# Variants of a nanobody against a DksA/TraR zinc finger protein

The target was a zinc finger DksA/TraR C4-type domain-containing protein from Actinomycetota.

Target sequence: MLDEATLSRLRSALEEQRENLRKEISEHGADPDSDEVQLDIERGFSDSAHSTAERSRLLSVVRALRSNLRDVERALAKIQLGTYGTCESCGRPISVERLEAIPWALLCIDCKRKGMAR

Starting nanobody, numbered sequentially along the chain: QVQLVESGGGLVQAGGSLRLSCAASGFTTSNDAYAWFRRAPGKEREFVAYIINSGSLTEYTDSVKGRFTISRDHAKNTVSLQMNSLRPEDTAVYYCAKDVRFSDYIDEYWGQGTRVTVSA

Folding the sequences together gives this model.
């Protein structure tokens, strides 16, 4: 499905995204190796001047970054397994155009839009 | 946090055009995506168009391909839907949605909708 040059380029993009996400998570005061987002943020912001609204916004951003990191790591694992580019929900191919734009995509557009409609 | 406000709906004759706009506010990421959905009277909400934040990927439901164009304006933080060659079956309330592209498990955000009526 994907040629070798495209796969190599997408792997490199995924590796770069992984490093960027880990850095961003750390810059927000969270541990990129931990799933305990609230505990990490509360340690860094406990009894601080942060408002409830500011802390809620930060938690939302960190959760989004960690979800993206999880998808990136899953996509890299799929490259190792030889299943990269296959929709995890329906098993059909994810379009090359979608993978070029979103290297960490795990779902085809049909399954993605069904999730949005829920 | 995230707010989406649609505008541009109205009454138009078949064959006419409308441009919908969605003003977004709140937190953003480079990996955000935006969509338009619509709900016709008595029907379920259905997908219309999708665009990633960079604009490099757009996706459309088959019934609107060639007639509708989704676009993104970074400076204004808006998403637009140019609707040409409108048909009565395009009559619906149109909703803007924001998809935080990191995971399927992140909540989508929705606007309140703007009404489009296409008369025969």
């Amino acid at each position: 499905m994907l040629d070798e040059a495209t796969l190599s380029r997408l792997r490199s993009a995924l590796e770069e995204q992984r490093e960027n996400l880990r850095k961003e998570i750390s810059e927000h005061g969270a541990d990129p190796d931990s799933d305990e987002v609230q505990l990490d943020i509360e340690r860094g912001f406990s009894d601080s001047a942060h408002s409830t609204a500011e802390r809620s916004r930060l938690l939302s951003v960190v959760r989004a970054l960690r979800s993206n990191l999880r998808d990136v790591e899953r996509a890299l694992a799929k490259i190792q397994l030889g299943t990269y580019g296959t929709c995890e929900s329906c098993g059909r191919p994810i379009s090359v155009e979608r993978l070029e734009a979103i290297p960490w995509a795990l779902l085809c557009i049909d399954c993605k839009r069904k999730g949005m409609a829920r | 946090q995230v707010q989406l406000v649609e505008s541009g709906g109205g009454l138009v004759q078949a064959g006419g055009s409308l441009r919908l706009s969605c003003a977004a506010s709140g937190f953003t990421t480079s990996n955000d995506a935006y969509a338009w959905f619509r709900r016709a009277p008595g029907k379920e909400r259905e997908f219309v168009a999708y665009i990633i934040n960079s604009g490099s990927l757009t996706e459309y439901t088959d019934s609107v391909k060639g007639r509708f164009t989704i676009s993104r304006d970074h400076a204004k933080n808006t998403v637009s839907l140019q609707m040409n060659s409108l048909r009565p079956e395009d009559t619906a309330v149109y909703y803007c949605a924001k998809d935080v592209r990191f995971s399927d498990y992140i909540d989508e955000y929705w606007g309140q909708g703007t009404r489009v009526t296409v008369s025969a």

All structures and outcomes below were computed predictions, and none was checked by experiment.

## Variant 1: A97->F

Binder A97, at the base of CDR3, only grazed target M116. A97->F rendered the binder less potent in predicted binding, so the starting design remained the incumbent, the best design so far. The variant could not be placed reliably on the target, perhaps because a phenyl ring needed more room than this position offered.

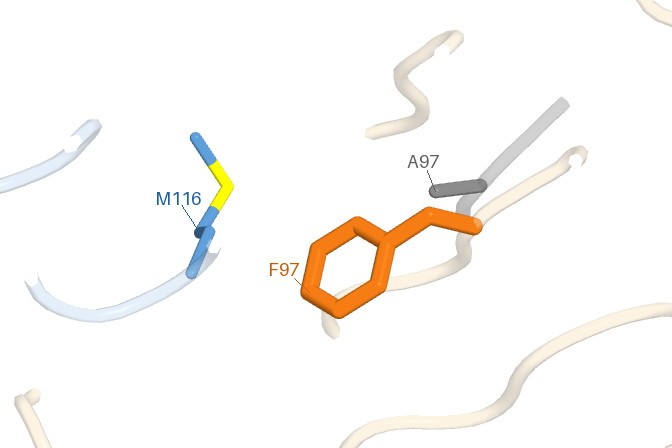
A97->F beside target M116, with the old side chain in gray, the new one in orange and the target in blue. Dashes in these pictures mark polar contacts in a single prediction; the description keeps to bonds found in a majority of the models.

## Variant 2: E59->M

In CDR2, binder E59 formed a salt bridge with target R98 and lay against target I109. The computed verdict on E59->M was reduced binding, and the change was dropped. No dependable bound structure emerged. Methionine could plausibly have kept the nonpolar contact, but it had no charge to pair with arginine.

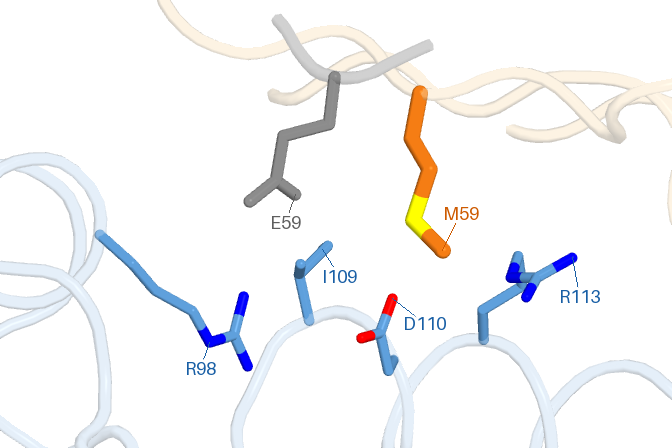
E59->M with target R98, I109, D110 and R113.

## Variant 3: E108->N

Binder E108, in CDR3, rested on target M116 and hydrogen-bonded to its backbone. Introduced into the binder, E108->N gave an improved predicted affinity, and this variant became the incumbent. Asparagine made the same contacts, so they did not explain the gain.

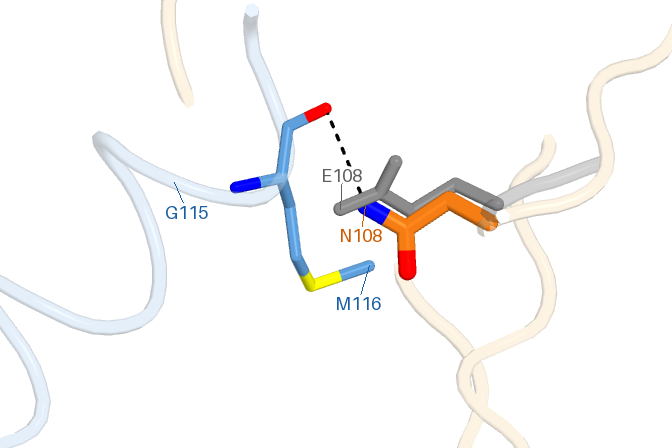
E108->N next to target G115 and M116.

## Variant 4: R101->Y

Binder R101, in CDR3, touched A64 and S67 on a target helix, hydrogen-bonded to that serine, and sat near the like charge of target R70. Here R101->Y kept modelled binding about steady, and the incumbent retained arginine.

Tyrosine lay against target A64, L65 and N68 and made a backbone hydrogen bond to target W104, while binder S103 lost its hydrogen bond to target D71. The new contacts and the relief of repulsion may have roughly offset the lost bonds.

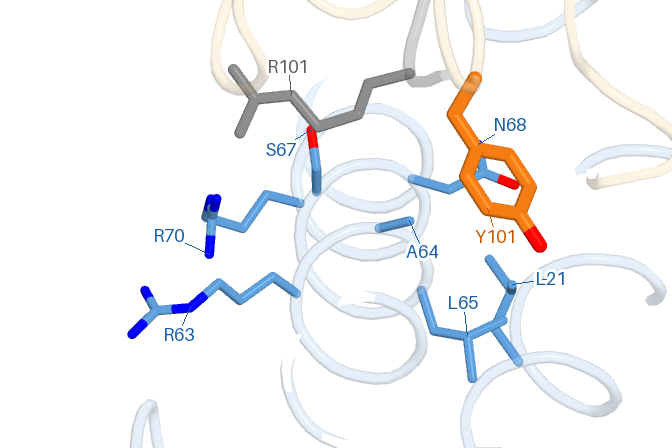
R101->Y among target A64, L65, S67, N68 and R70.

## Variant 5: F27->M/D99->W

Binder F27, in CDR1, leaned on target S60 and V61, while binder D99, in CDR3, formed a salt bridge with target K112 and touched target M116. After F27->M/D99->W, the binder was expected to bind far more loosely, and neither change was kept. Its placement became uncertain. Replacing a charge partner with a bulky indole was a plausible cause, but the two changes were not tested separately.

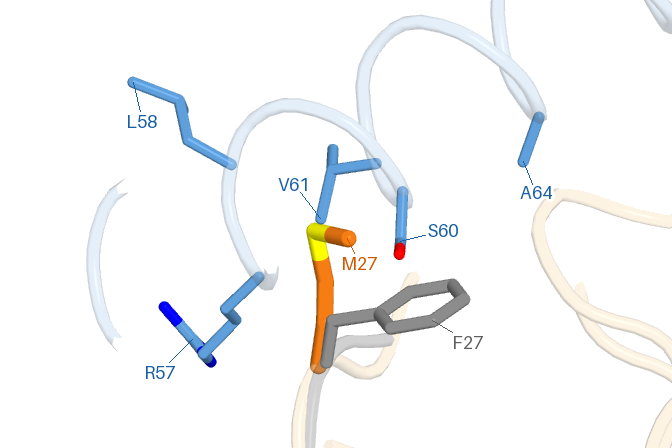
F27->M near target R57, S60 and V61, with the variant laid onto the incumbent's pose.

## Variant 6: L57->I

Binder L57, in CDR2, nestled against target E97, R98, A101 and I102. L57->I rendered the binder far less potent in predicted binding, and leucine stayed. No convincing complex was found. The two isomers are similarly hydrophobic, so shape probably mattered: isoleucine branches closer to the backbone and may have fitted this surface poorly.

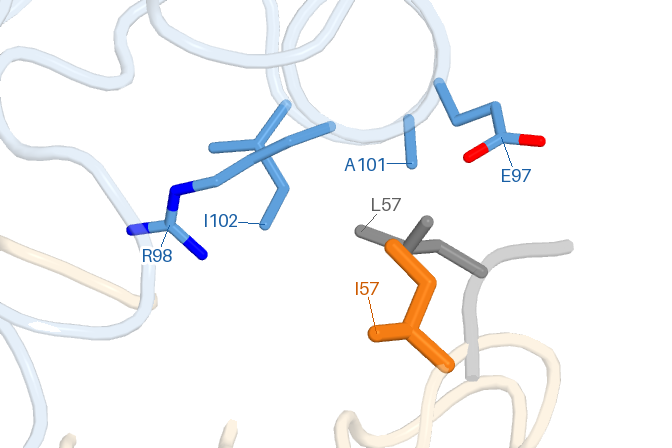
L57->I with target E97, R98, A101 and I102.

## Variant 7: I52->S

Binder I52, also in CDR2, made a hydrophobic contact with I102 in a target loop. The computed verdict on I52->S was greatly reduced binding, and the incumbent stood. The variant had no well-defined position on the target. Small, polar serine probably could not replace isoleucine's bulk, either at the interface or in supporting neighbouring binder residues.

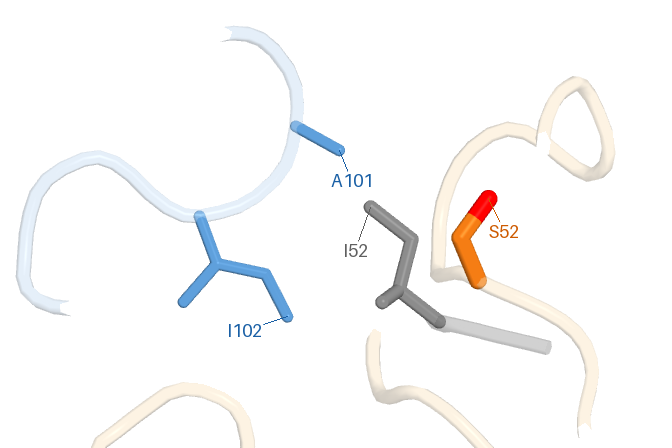
I52->S beside target A101 and I102.

## Variant 8: I52->S/R101->Y

This pair replaced binder I52, which touched target I102, and binder R101, which met target A64 and S67. Introduced together, I52->S/R101->Y gave a severely compromised predicted affinity and were discarded. Again the binding mode was unresolved. Given the single changes, serine was the likely cause, and tyrosine offered no rescue.

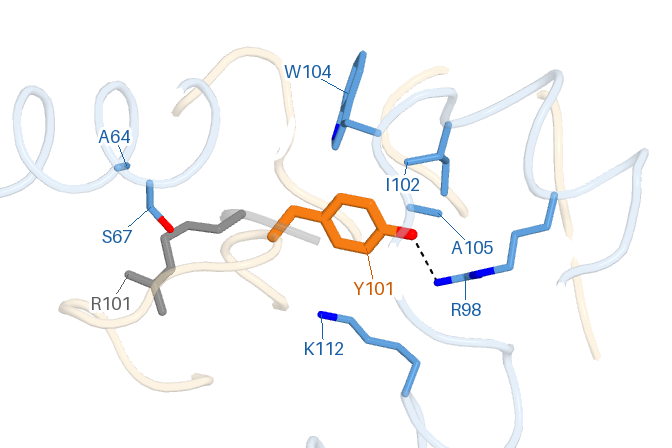
R101->Y with target A64, S67, I102 and W104.

## Variant 9: D99->Q/F102->W

Binder D99 paired with target K112 and touched target M116, and binder F102, further along CDR3, lay on target I102 and W104. Here D99->Q/F102->W lowered modelled binding sharply, leaving the incumbent in place. No trustworthy contacts could be read. Glutamine removed a charge and tryptophan enlarged a ring already against the target, so either could have been responsible.

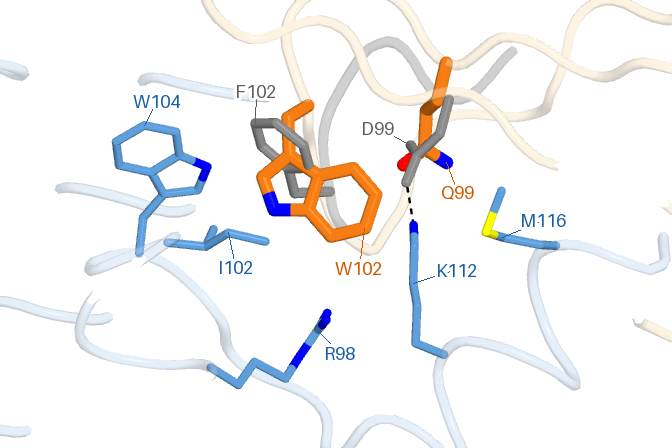
D99->Q/F102->W with target I102, W104, K112 and M116.

## Variant 10: S30->N/Y50->Q

Binder S30, in CDR1, had no lasting contact with the target, whereas binder Y50, in CDR2, pressed against target M116. After S30->N/Y50->Q, the binder was predicted to bind much more loosely, and the pair was dropped. It found no clear seat on the target. Aromatic rings pack well against methionine, which made the loss of tyrosine the likelier cause, although no variant isolated it.

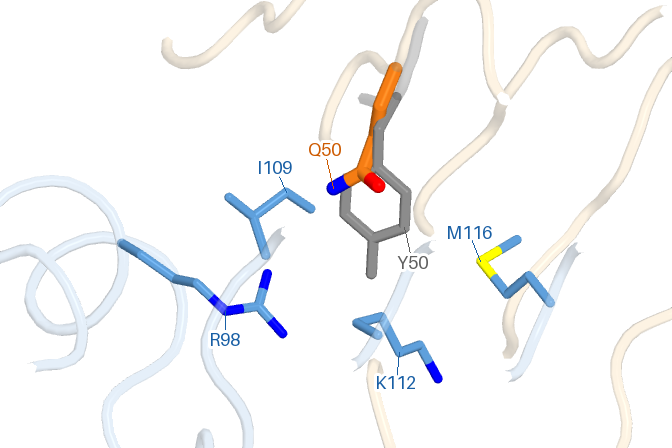
Y50->Q near target R98, I109, K112 and M116.

## Variant 11: D104->N/I106->N

Within CDR3, binder D104 touched target L107, and binder I106 had no consistent partner. D104->N/I106->N rendered the binder more potent in predicted binding, and both changes joined E108->N in the new incumbent.

Binder N104 hydrogen-bonded to target D71 and to the backbone of target W104 and L106, fitting against target D71, A105, L106 and L107. Binder N106 hydrogen-bonded to target S67. Elsewhere, binder R101 gained a hydrogen bond to target N68 and binder Y105 reached target L107, while binder I52 and S103 let go of target I102 and D71, respectively.

An amide can donate hydrogen bonds to a carboxylate that would repel aspartate, which probably suited this site. The pair alone could not show how much each change contributed.

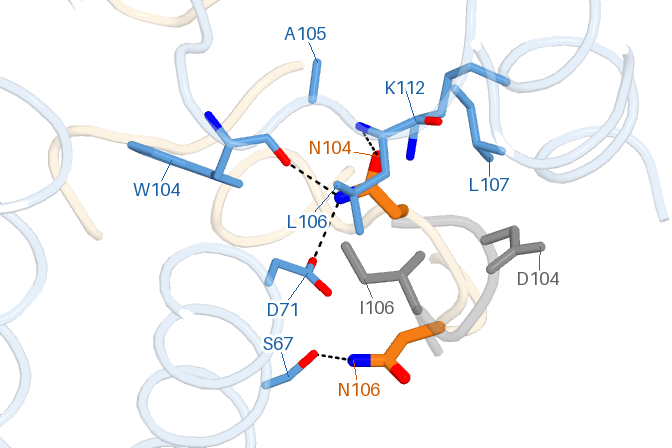
D104->N/I106->N with target S67, D71 and W104 through L107.

## Variant 12: N104->W

Binder N104 linked target D71 to the target loop spanning W104 to L107. The computed verdict on N104->W was reduced binding, so asparagine was retained. The new tryptophan rested on target E88 and L107 without the amide's hydrogen bonds, and binder R101 left target L65 and N68. Contacts gained by binder N31 and I52 apparently did not compensate.

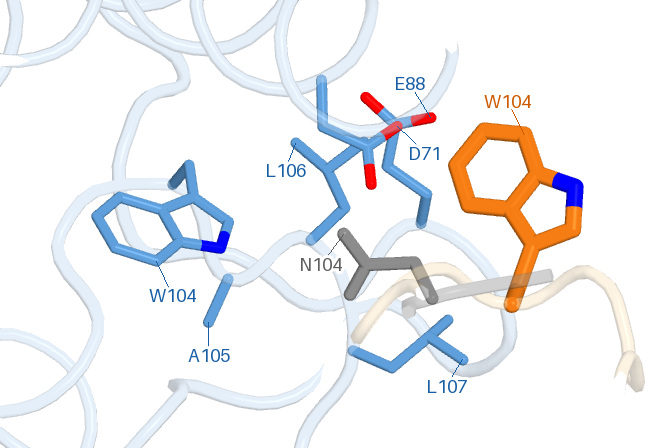
N104->W with target D71, E88 and W104 through L107.

## Variant 13: N104->D

This reversal replaced binder N104, with its hydrogen bonds to target D71 and the nearby loop backbone, while leaving binder N106 in place. Introduced into the incumbent, N104->D compromised predicted affinity and was not kept.

Aspartate only brushed target L107 and K112, and binder R101 lost its hydrogen bonds to target N68 and W104. Because aspartate and asparagine are nearly the same size, this comparison pointed to the value of a neutral hydrogen-bond donor.

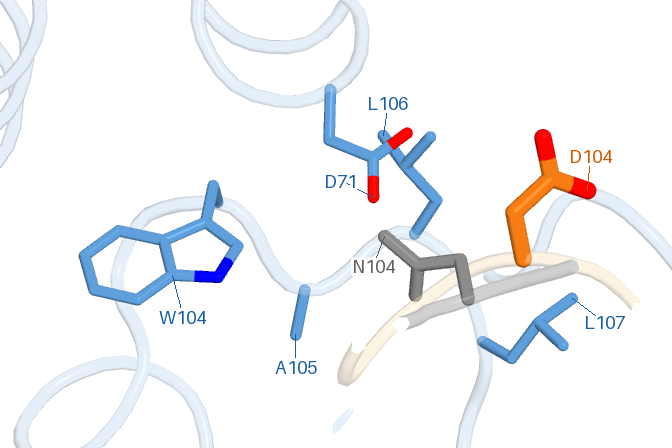
N104->D beside target D71 and W104 through L107.

## Variant 14: N108->E

In the incumbent, binder N108 lay against target M116. Here N108->E lowered modelled binding, and asparagine stayed. Glutamate still touched that methionine, but binder R101 lost contacts with target A64, L65 and N68, while binder N31, I52 and L57 gained others. Asparagine was thus preferred in both backgrounds, possibly through an indirect effect on CDR3 conformation.

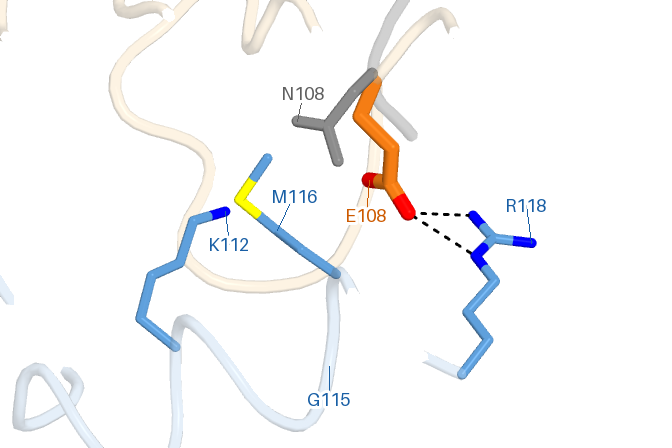
N108->E with target K112, G115, M116 and R118.

## Variant 15: E59->A

Binder E59 still formed a salt bridge with target R98 and touched target I109. After E59->A, the binder was expected to bind far more loosely, and the incumbent held. No reliable arrangement of the two chains emerged. Alanine, like methionine earlier, lacked the charge, and it also lacked the length, suggesting that both properties helped.

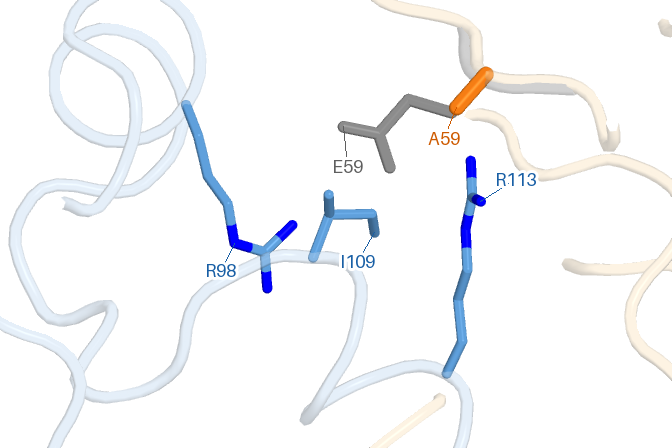
E59->A near target R98, I109 and R113, with the variant laid onto the incumbent's pose.

## Variant 16: V100->E/Y105->D

In CDR3, binder V100 scarcely reached target A64, while binder Y105 hydrogen-bonded to target E88 and lay on target L107. V100->E/Y105->D rendered the binder less potent in predicted binding, and neither change was carried forward.

Binder E100 remained marginal, and binder D105 formed a salt bridge with target R70. Among other shifts, binder R101 and N104 lost some contacts. The new charge pair apparently did not repay these losses and that of the ring, though the effects of the two changes could not be separated.

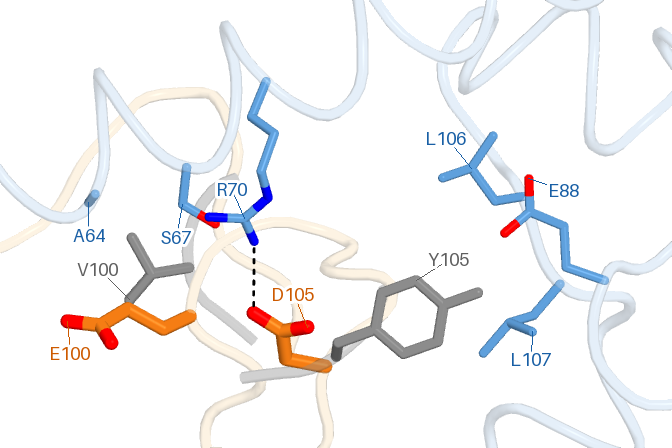
V100->E/Y105->D with target A64, R70, E88 and L107.

## Variant 17: D99->E

Binder D99 formed a salt bridge with target K112. The computed verdict on D99->E was improved binding, making this variant the incumbent. Glutamate kept the bridge, while binder L57 gained contact with target R98 and binder N104 added a backbone hydrogen bond to target D71. The extra methylene may have let the charges stay paired while the loop settled more comfortably.

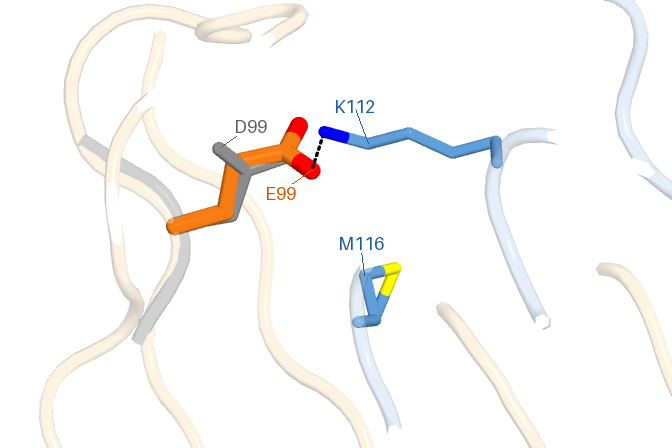
D99->E next to target K112 and M116.

## Variant 18: F102->P

Binder F102 lay against target I102 and W104. Introduced into the binder, F102->P gave a much weaker predicted affinity, and phenylalanine was kept. Proline touched only target I102, and binder R101 lost its hold on target A64 and N68. Proline probably both removed useful aromatic packing and constrained the CDR3 backbone.

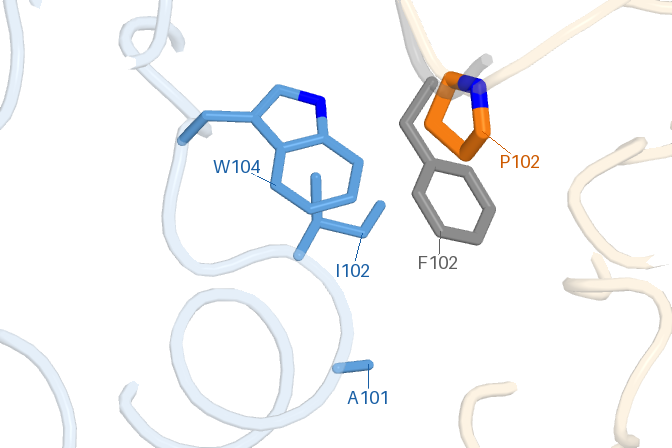
F102->P with target A101, I102 and W104.

## The best design and what the target favored

Variant 17 was the best overall and carried D99->E/D104->N/I106->N/E108->N. Its predicted binding was far better than that of the starting design, with moderate confidence in the modelled interface.

Final sequence: QVQLVESGGGLVQAGGSLRLSCAASGFTTSNDAYAWFRRAPGKEREFVAYIINSGSLTEYTDSVKGRFTISRDHAKNTVSLQMNSLRPEDTAVYYCAKEVRFSNYNDNYWGQGTRVTVSA

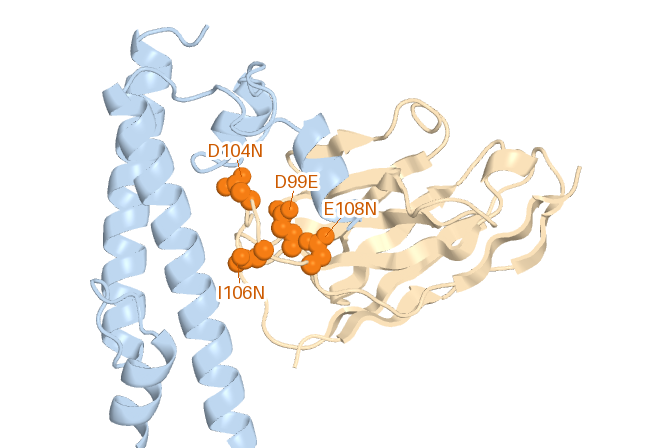
The final complex, with the target in pale blue, the binder in pale orange and the side chains that differ from the start as orange spheres.

In the binder's CDR3, the predictions favored an acid at 99 facing target K112, with glutamate ahead of aspartate, and phenylalanine at 102 against target I102 and W104. They favored asparagine at binder 104, bridging target D71 and the loop backbone, and at binder 108, for less clear reasons. Binder 101 accepted arginine or tyrosine. Binder Y105 and N106 supplied hydrogen bonds to target E88 and S67, although neither was changed alone.

In the binder's CDR2, the predictions favored hydrophobic bulk at 52, leucine at 57 and glutamate at 59, though the final model showed that glutamate touching target I109 without its earlier salt bridge. The aromatic binder residues F37, Y50 and W110 surrounded target M116, and binder F47 met target R113, but none was tested individually.

The predictions argued against enlarging binder 97, shrinking 52, branching 57 near the backbone, neutralizing 59, or placing proline at 102 and aspartate or tryptophan at 104. Overall, they favored keeping the existing hydrophobic packing while fitting amides and acids closely to their polar partners.